Antibody recognition of the toxin HicA from Thermodesulfobacteriota

The antibody Fv covered a patch of HicA formed by the end of a helix, a neighbouring proline-containing loop and the glutamate-rich C-terminal segment. Every structure and outcome here was computed, with a predicted interface score standing in for any experiment.

Target: MTTYDKRLERIKRNPKDVKFTDLVSILLHYGFVEVRSKGSHRIFKHPSWNGILTLQEIRGKAKPYQVRQAIKAIEEVKHENE

Starting design: VH: QVQLVQSGAEVKKPGSSVKVSCKASGYTFTRGYIHWVRQAPGQGLEWIGYIRPRNDNTEYNQKFKDKATITADESTNTAYMELSSLRSEDTAVYYCARWTYNVAYWGQGTLVTVSS VL: DIQMTQSPSTLSASVGDRVTITCSASSSDWGVHWYQQKPGKAPKLLIYTNSFLASGVPARFSGSGSGTEFTLTISSLQPDDFATYYCHQYDQNSATFGQGTKVEVK

The predicted pose of the binder on its target:
Amino acid sequence: MTTYDKRLERIKRNPKDVKFTDLVSILLHYGFVEVRSKGSHRIFKHPSWNGILTLQEIRGKAKPYQVRQAIKAIEEVKHENE
Amino acid sequence: QVQLVQSGAEVKKPGSSVKVSCKASGYTFTRGYIHWVRQAPGQGLEWIGYIRPRNDNTEYNQKFKDKATITADESTNTAYMELSSLRSEDTAVYYCARWTYNVAYWGQGTLVTVSS
Amino acid sequence: DIQMTQSPSTLSASVGDRVTITCSASSSDWGVHWYQQKPGKAPKLLIYTNSFLASGVPARFSGSGSGTEFTLTISSLQPDDFATYYCHQYDQNSATFGQGTKVEVK
Repeated sequence: MTTYDKRLERIKRNPKDVKFTDLVSILLHYGFVEVRSKGSHRIFKHPSWNGILTLQEIRGKAKPYQVRQAIKAIEEVKHENE
Repeated sequence: QVQLVQSGAEVKKPGSSVKVSCKASGYTFTRGYIHWVRQAPGQGLEWIGYIRPRNDNTEYNQKFKDKATITADESTNTAYMELSSLRSEDTAVYYCARWTYNVAYWGQGTLVTVSS
Repeated sequence: DIQMTQSPSTLSASVGDRVTITCSASSSDWGVHWYQQKPGKAPKLLIYTNSFLASGVPARFSGSGSGTEFTLTISSLQPDDFATYYCHQYDQNSATFGQGTKVEVK
């Protein structure tokens, strides 16, 4: 179990208190890539996943529903690589 | 541990075909993709295509679309790549590979030599 | 299709040198991975997704870049680092390697 696997489990337990930079770091570890931003939105894609993640930073934090969307996407990527 | 084991070296005449196998173990074969990559002597890496064993979906580099046919057999956890109408320029080492987000697994390579 | 242009094609260096290899990609939508290859061997992953160090790879290797421009850096070249290096990008439909950079003894 990696440090990033442990960090992922922490945000799954408490998606309401997640630093934006922590969420981005976790996403990048699992192979997501930030593409060109649209306004204040930061957009992430993954070559093995057919979705788009849109994230917003609010006072250093990620919105809980976007954290949950990111967790779902990460779990789908992990499933395909297990 | 994940392992990709390829069939042995082949010597072929121009105009013939060859089928290279790639037996996978140590993971769930229907998850992810098997890629094929070639490397001619002294040259760089060249992507041929992939298969997704779960649904047999394939994609090919346009250069190889009429040359290569990639298949998979779930019952034996084996991917195959067939090259048709072989020419001397097809002489290369052929690799199968599985790429995850943070790890790359490669077969040992299969040398295919095309000569008259 | 993804196009990748790698430079230089060949680089002569001495042990201890800082080595920089660059890669331009036609698409900014996907991560760039860096591989090392020695003769007769399969490629070995060094860097995944622009800047993450693969497991077991020495810390003297680093990657940087975003968008369409990416760099692999070896901070202090070691004898084991004389090899050919490839940048690599893939998406849901295709994959591409740069043409390679051979790092050889000066």

Numbering is sequential along each chain. Binder residues are labelled VH or VL, and unlabelled residues belong to HicA. At the start, VH faced the C-terminal segment, while VL spanned the helix end at Leu28 and His29 and the loop around Pro47.

The first trial, VH p.Arg54Ser / VL p.Tyr90Arg, scored about level with the starting design, which remained the running best. The serine gave up a CDR-H2 salt bridge to Glu80, while the new CDR-L3 arginine lay against Pro47 as the tyrosine had. Neither that salt bridge nor the ring seemed essential, although opposing effects could have cancelled.

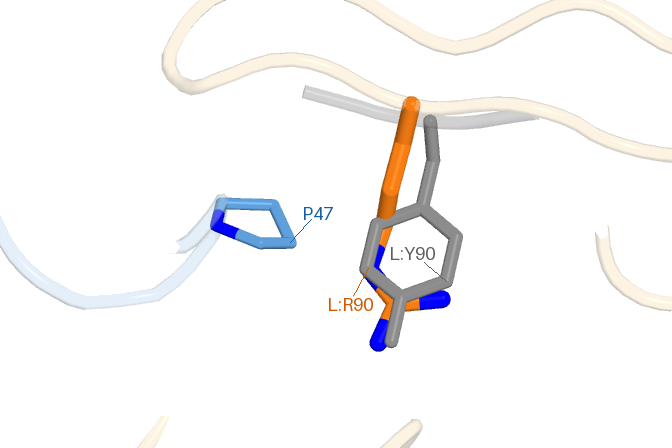
VL p.Tyr90Arg is shown beside Pro47, with the old side chain gray, the new one orange and the target blue. Dashes in these pictures mark polar contacts in a single prediction; the text counts only contacts that most of the models share.

VH p.Gly32Ala / VL p.Thr49Asn / VL p.Tyr90Asp lowered predicted affinity and could not be placed reliably on the target. VH Gly32 had made a backbone hydrogen bond to Glu80, VL Thr49 had rested on Gly31, and VL Tyr90 on Pro47. Crowding at the first two sites or a carboxylate against proline might have been responsible.

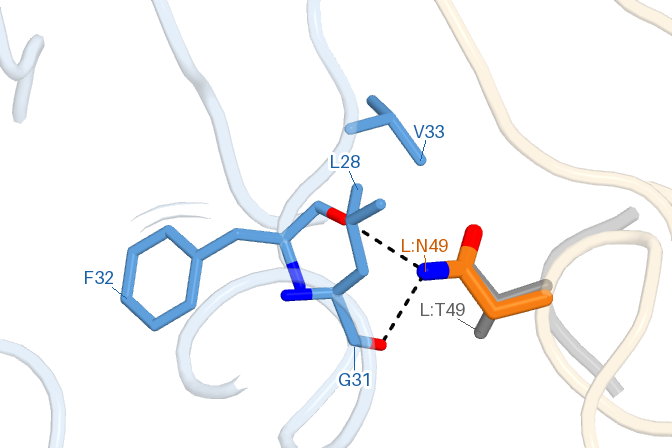
VL p.Thr49Asn is shown with Leu28, Gly31, Phe32 and Val33.

VL p.Asp29Ser left predicted binding essentially unchanged and was not retained. The CDR-L1 aspartate had touched Val35 and formed a salt bridge with Lys45, whereas serine made no lasting contact. The ion pair apparently contributed little, as is common where water competes for the charges.

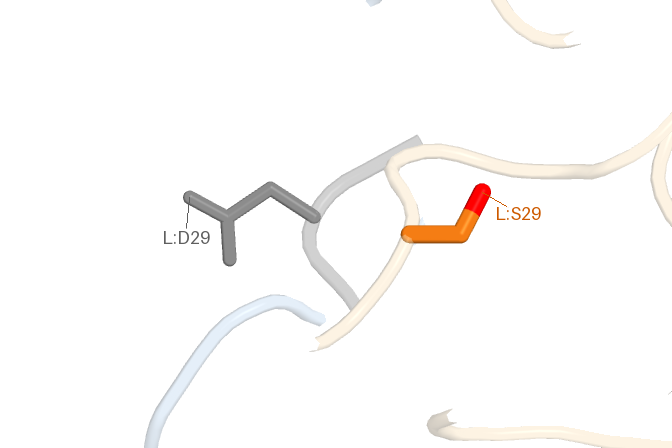
VL p.Asp29Ser is shown with the old binder laid onto the new pose and no target residue near enough to draw.

VL p.Trp30Ile / VL p.Gln92Ile was predicted to bind more weakly, and its position was uncertain. The tryptophan had covered Lys45, His46 and Pro47, and the glutamine had hydrogen-bonded to Asn50 and the Trp49 backbone. Isoleucine offers neither a broad ring nor a polar tip, so either loss could have mattered.

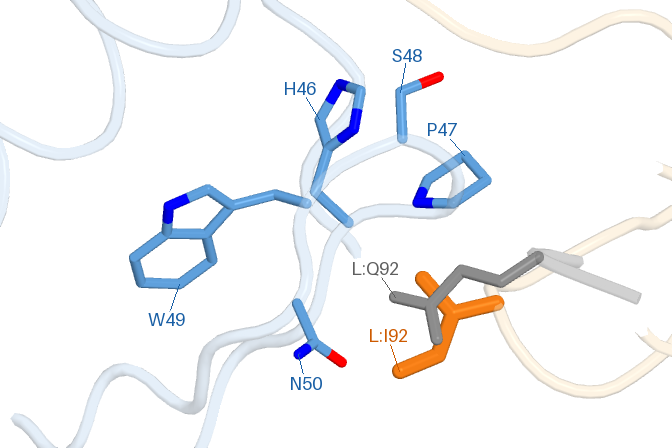
VL p.Gln92Ile is shown with the loop from His46 to Asn50.

On its own, VL p.Tyr90Arg made no appreciable difference to the score and was set aside. Contact with Pro47 persisted, suggesting that the arginine's aliphatic stem could stand in for the ring.

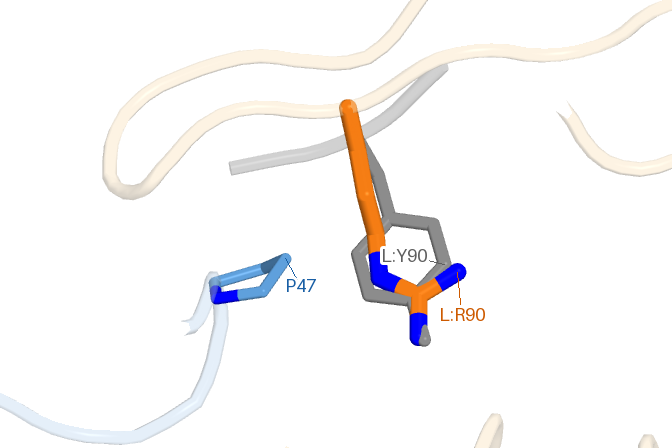
VL p.Tyr90Arg is shown next to Pro47.

VL p.Asp91Ser was predicted to improve binding and became the running best. Both side chains only grazed Pro47, but the adjacent VL Gln92 gained a main-chain hydrogen bond with that proline, and VH Arg31 gained a bond to the Glu82 backbone. The benefit was probably indirect, with CDR-L3 settling better without the charge.

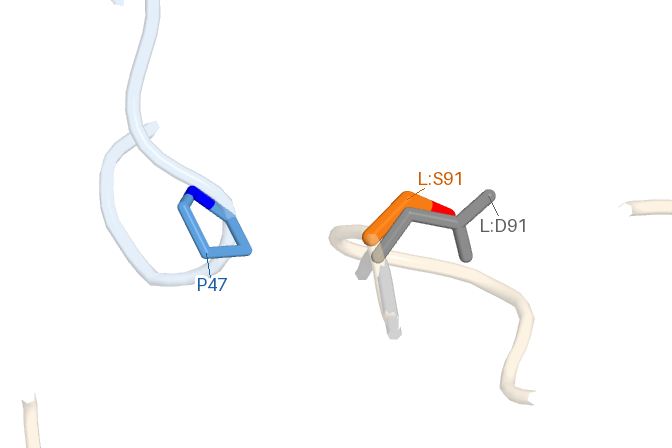
VL p.Asp91Ser is shown near Pro47.

VH p.Tyr101Glu scored below the running best. The CDR-H3 tyrosine had packed against Tyr30 and Asn81. Glutamate still reached Tyr30, touched Gly31 and hydrogen-bonded to Asn81, but the salt bridge from VH Arg54 to Glu80 disappeared and VH Arg31 shifted its contacts. An acid near the acidic terminus was plausibly a poor replacement for an aromatic surface.

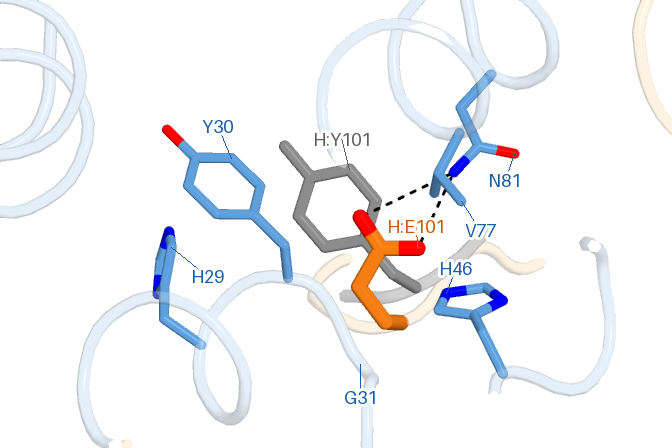
VH p.Tyr101Glu is shown with His29, Tyr30, Gly31, His46, Val77 and Asn81.

With VH p.Arg98Gln / VL p.Ser91Ile, predicted affinity was far lower and no dependable complex emerged. The CDR-H3 arginine had bonded to the Glu80 backbone, which a shorter, neutral glutamine might not reach. The bulky isoleucine could equally have disturbed CDR-L3 beside Pro47.

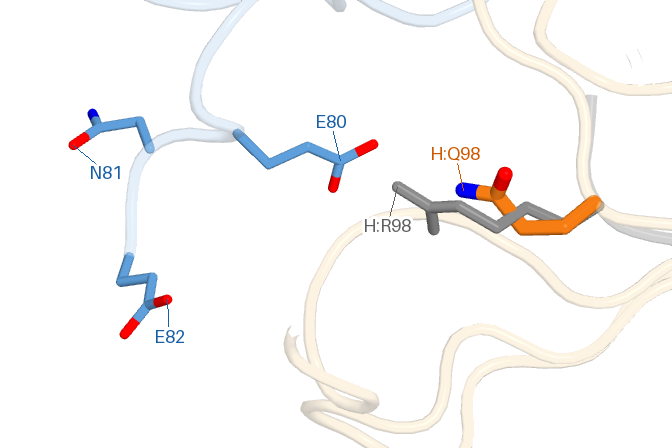
VH p.Arg98Gln is shown with Glu80, Asn81 and Glu82.

VH p.Tyr27Ser / VH p.Arg31Glu was superior by the score and was carried forward. In CDR-H1, VH position 27 had no stable contact before or after, and the glutamate merely brushed His79 and Glu80, where arginine had packed. VH Thr100 and VH Asn102 gained hydrogen bonds to Asn81, while bonds to Glu80 and His29 were lost elsewhere. The contacts did not clearly explain the gain.

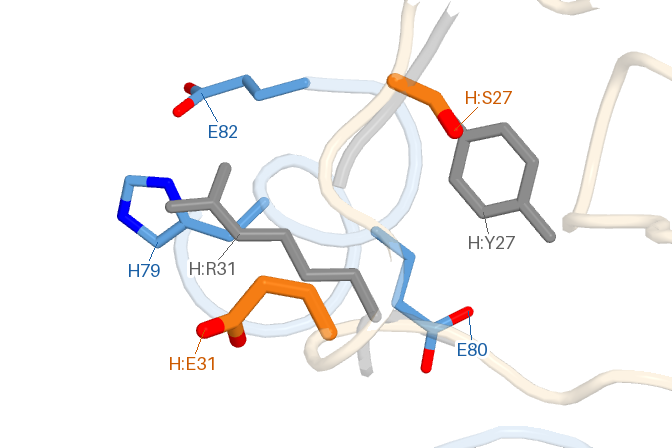
VH p.Arg31Glu and VH p.Tyr27Ser are shown with His79, Glu80 and Glu82.

VH p.Tyr33Phe / VH p.Val103Met / VL p.Gly31Arg was predicted to impair binding severely, leaving no trustworthy pose. The original residues had made little contact: VH Tyr33 skimmed Glu80, VL Gly31 skimmed Val33, and VH Val103 had no steady partner. Arginine may have been too large for the glycine's place, but the cause remained unresolved.

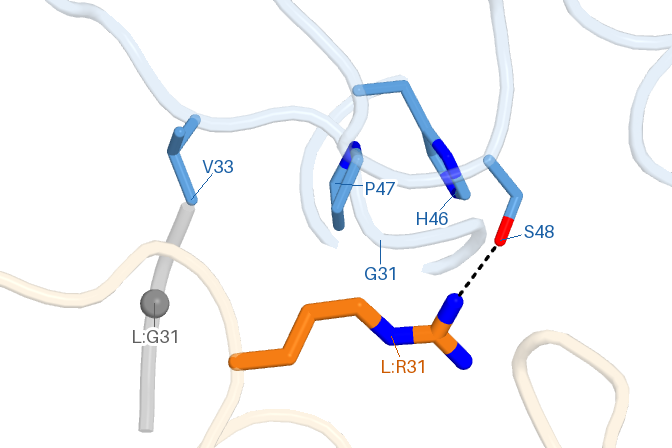
VL p.Gly31Arg is shown with target Gly31, Val33, His46, Pro47 and Ser48.

VL p.Asn50Tyr / VL p.Tyr90Arg / VL p.Gln92Arg raised predicted affinity and became the running best. In CDR-L2, VL Tyr50 packed against the hydrophobic Leu28 and Val33, where asparagine had made no stable contact. VL Arg92 kept the glutamine's bonds to the His46 and Trp49 backbone and added Gly51, though it lost those to Pro47. VL Arg90 still lay on Pro47. Since that substitution had earlier been neutral, the new ring and the longer hydrogen-bond donor were the likelier contributors.

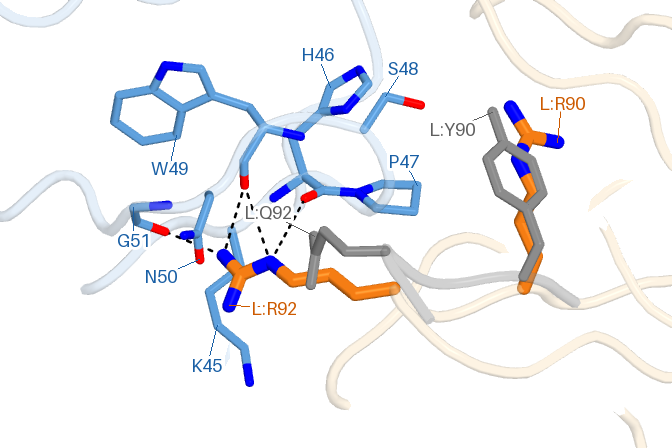
VL p.Gln92Arg and VL p.Tyr90Arg are shown with the loop from Lys45 to Gly51.

VH p.Tyr101Trp / VL p.Thr49Met / VL p.Tyr50Val scored far below the running best, without a credible binding mode. VH Tyr101 had by then fitted among His29, Tyr30, Lys78 and Asn81, and VL Thr49 had bonded to the Leu28 backbone. Larger residues may have crowded both sites, while valine removed the ring covering Leu28 and Val33.

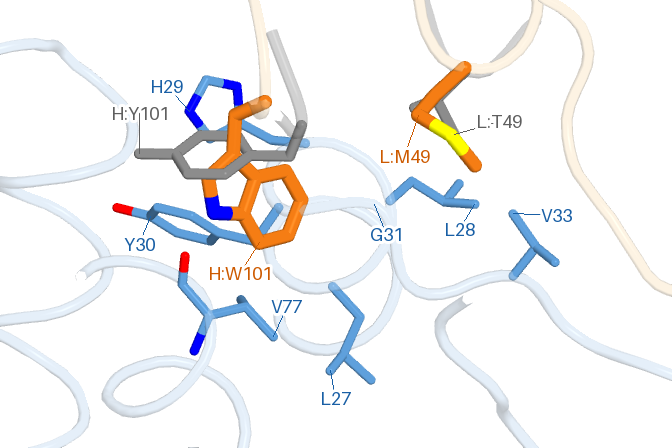
VH p.Tyr101Trp and VL p.Thr49Met, laid onto the earlier design's pose, are shown with Leu27 to Gly31, Val33 and Val77.

VH p.Thr100Ala / VL p.Tyr48Phe / VL p.Phe52Tyr was predicted to bind much more weakly and had no settled placement. It removed the hydroxyls of VH Thr100 and the framework residue VL Tyr48, which had hydrogen-bonded to Asn81 and His29, respectively. It also added one to a ring packed against Tyr4, Leu28 and His29. Any of these polarity changes could have been costly.

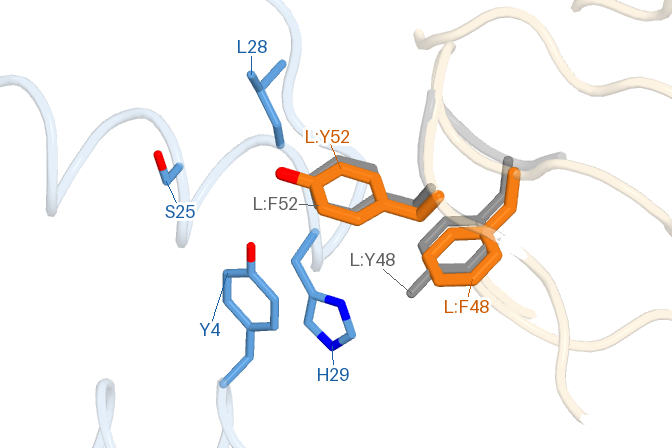
VL p.Phe52Tyr and VL p.Tyr48Phe, laid onto the earlier design's pose, are shown with Tyr4, Ser25, Leu28 and His29.

VL p.Thr49Arg alone was far inferior by the score, and the complex could no longer be modelled with confidence. Threonine had both packed against Leu28 and bonded to its backbone. A long, charged side chain probably could not fit this close approach, a reading consistent with the earlier asparagine and methionine variants.

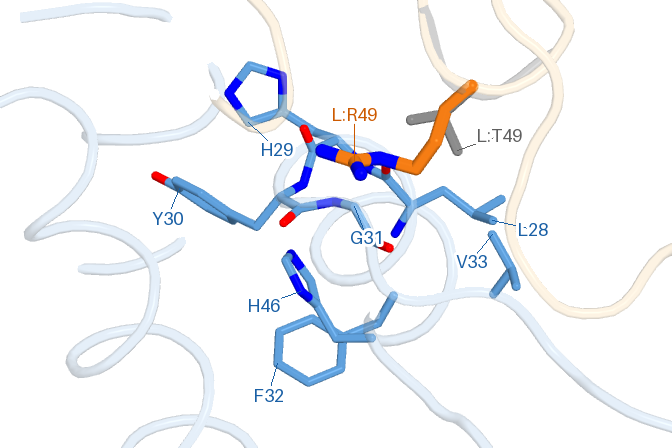
VL p.Thr49Arg, laid onto the earlier design's pose, is shown with Leu28 to Val33 and His46.

For VH p.Glu31His / VH p.Thr100Asn / VL p.Trp30Tyr, predicted affinity was lower. Histidine packed against His79, Glu80 and Glu82, but asparagine lost the threonine's hydrogen bond to Asn81, and VH Tyr101 lost its bonds to the same segment. The new VL tyrosine only grazed Val33, leaving the tryptophan's place on Lys45, His46 and Pro47. These losses may have outweighed the added packing.

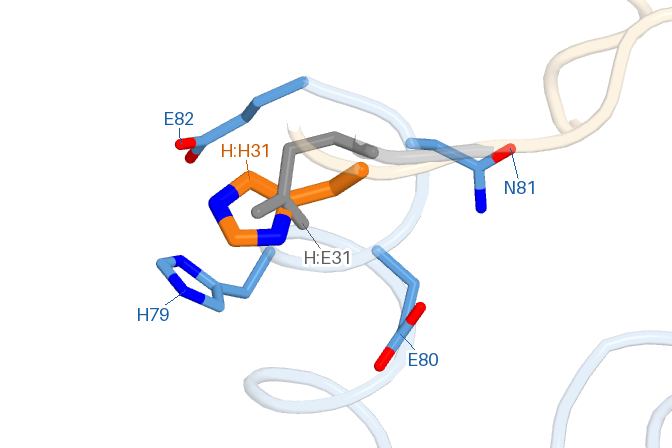
VH p.Glu31His is shown with His79, Glu80, Asn81 and Glu82.

VH p.Thr28Leu / VH p.Glu31Asp / VL p.Tyr50Thr was predicted to impair binding greatly and yielded no reliable structure of the complex. The original VH residues had only skirted the C-terminal segment. Loss of the ring on Leu28 and Val33 was therefore a plausible, though unisolated, cause.

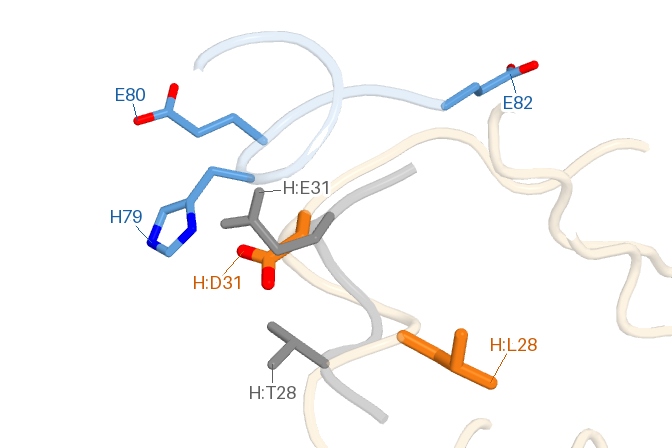
VH p.Glu31Asp and VH p.Thr28Leu are shown with His79, Glu80 and Glu82.

VH p.Glu31Lys was predicted to bind more tightly and was kept. Where glutamate had made only glancing contact, lysine packed against His79 and hydrogen-bonded to its backbone. VH Arg52 gained a bond to Asn81 and VH Arg54 to the Glu80 backbone, while VH Arg98 and VH Thr100 lost theirs to those residues. A flexible donor seemed to suit this helix end, but charge alone was an incomplete explanation, since arginine had earlier been replaced by glutamate in a higher-scoring variant.

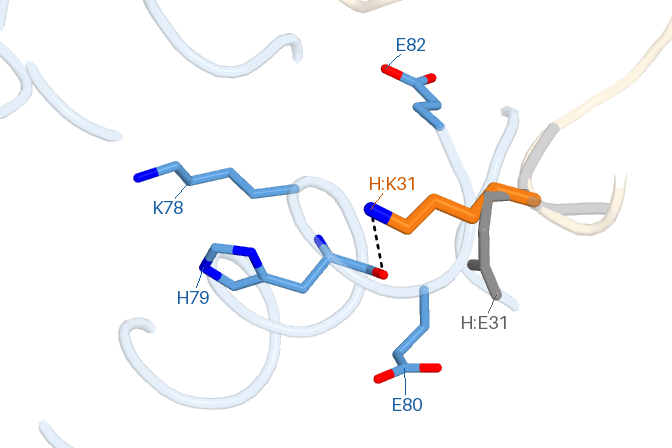
VH p.Glu31Lys is shown with Lys78, His79, Glu80 and Glu82.

This design was the best overall, scoring far above the start with a confidently predicted interface. It carried VH p.Tyr27Ser / VH p.Arg31Lys / VL p.Asn50Tyr / VL p.Tyr90Arg / VL p.Asp91Ser / VL p.Gln92Arg.

Final design: VH: QVQLVQSGAEVKKPGSSVKVSCKASGSTFTKGYIHWVRQAPGQGLEWIGYIRPRNDNTEYNQKFKDKATITADESTNTAYMELSSLRSEDTAVYYCARWTYNVAYWGQGTLVTVSS VL: DIQMTQSPSTLSASVGDRVTITCSASSSDWGVHWYQQKPGKAPKLLIYTYSFLASGVPARFSGSGSGTEFTLTISSLQPDDFATYYCHQRSRNSATFGQGTKVEVK

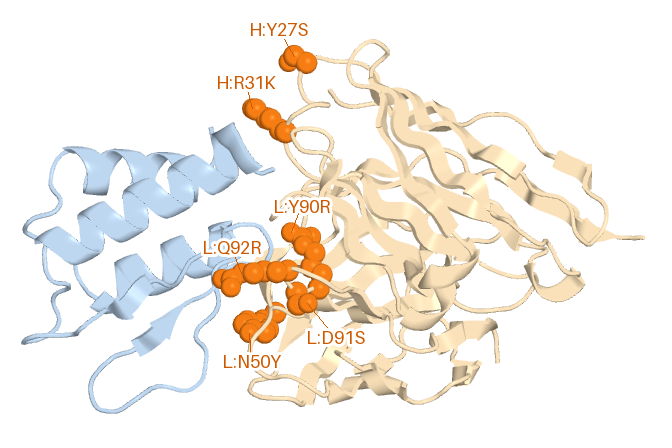
The final complex is shown with the target pale blue, the binder pale orange and side chains that differ from the start as orange spheres.

Overall, the predictions favored aromatic cover around Leu28, His29, Tyr30 and Val33, supplied by VL Tyr48, VL Tyr50, VL Phe52 and VH Tyr101, with a small threonine at VL position 49. At the Pro47 loop they favored VL Trp30 for packing, serine at VL position 91 and a long backbone-binding donor at VL position 92. From His79 to Glu82 they favored donors such as VH Lys31 and VH Arg98, whereas the salt bridges from VH Arg54 and VL Asp29 appeared dispensable. The clearest substitutions to avoid were arginine at VL position 49 and glutamate at VH position 101. Shrinking VL Trp30 or VL Tyr50 and enlarging VH Gly32 or VL Gly31 also accompanied lower scores, but only in combinations that left each one's share uncertain.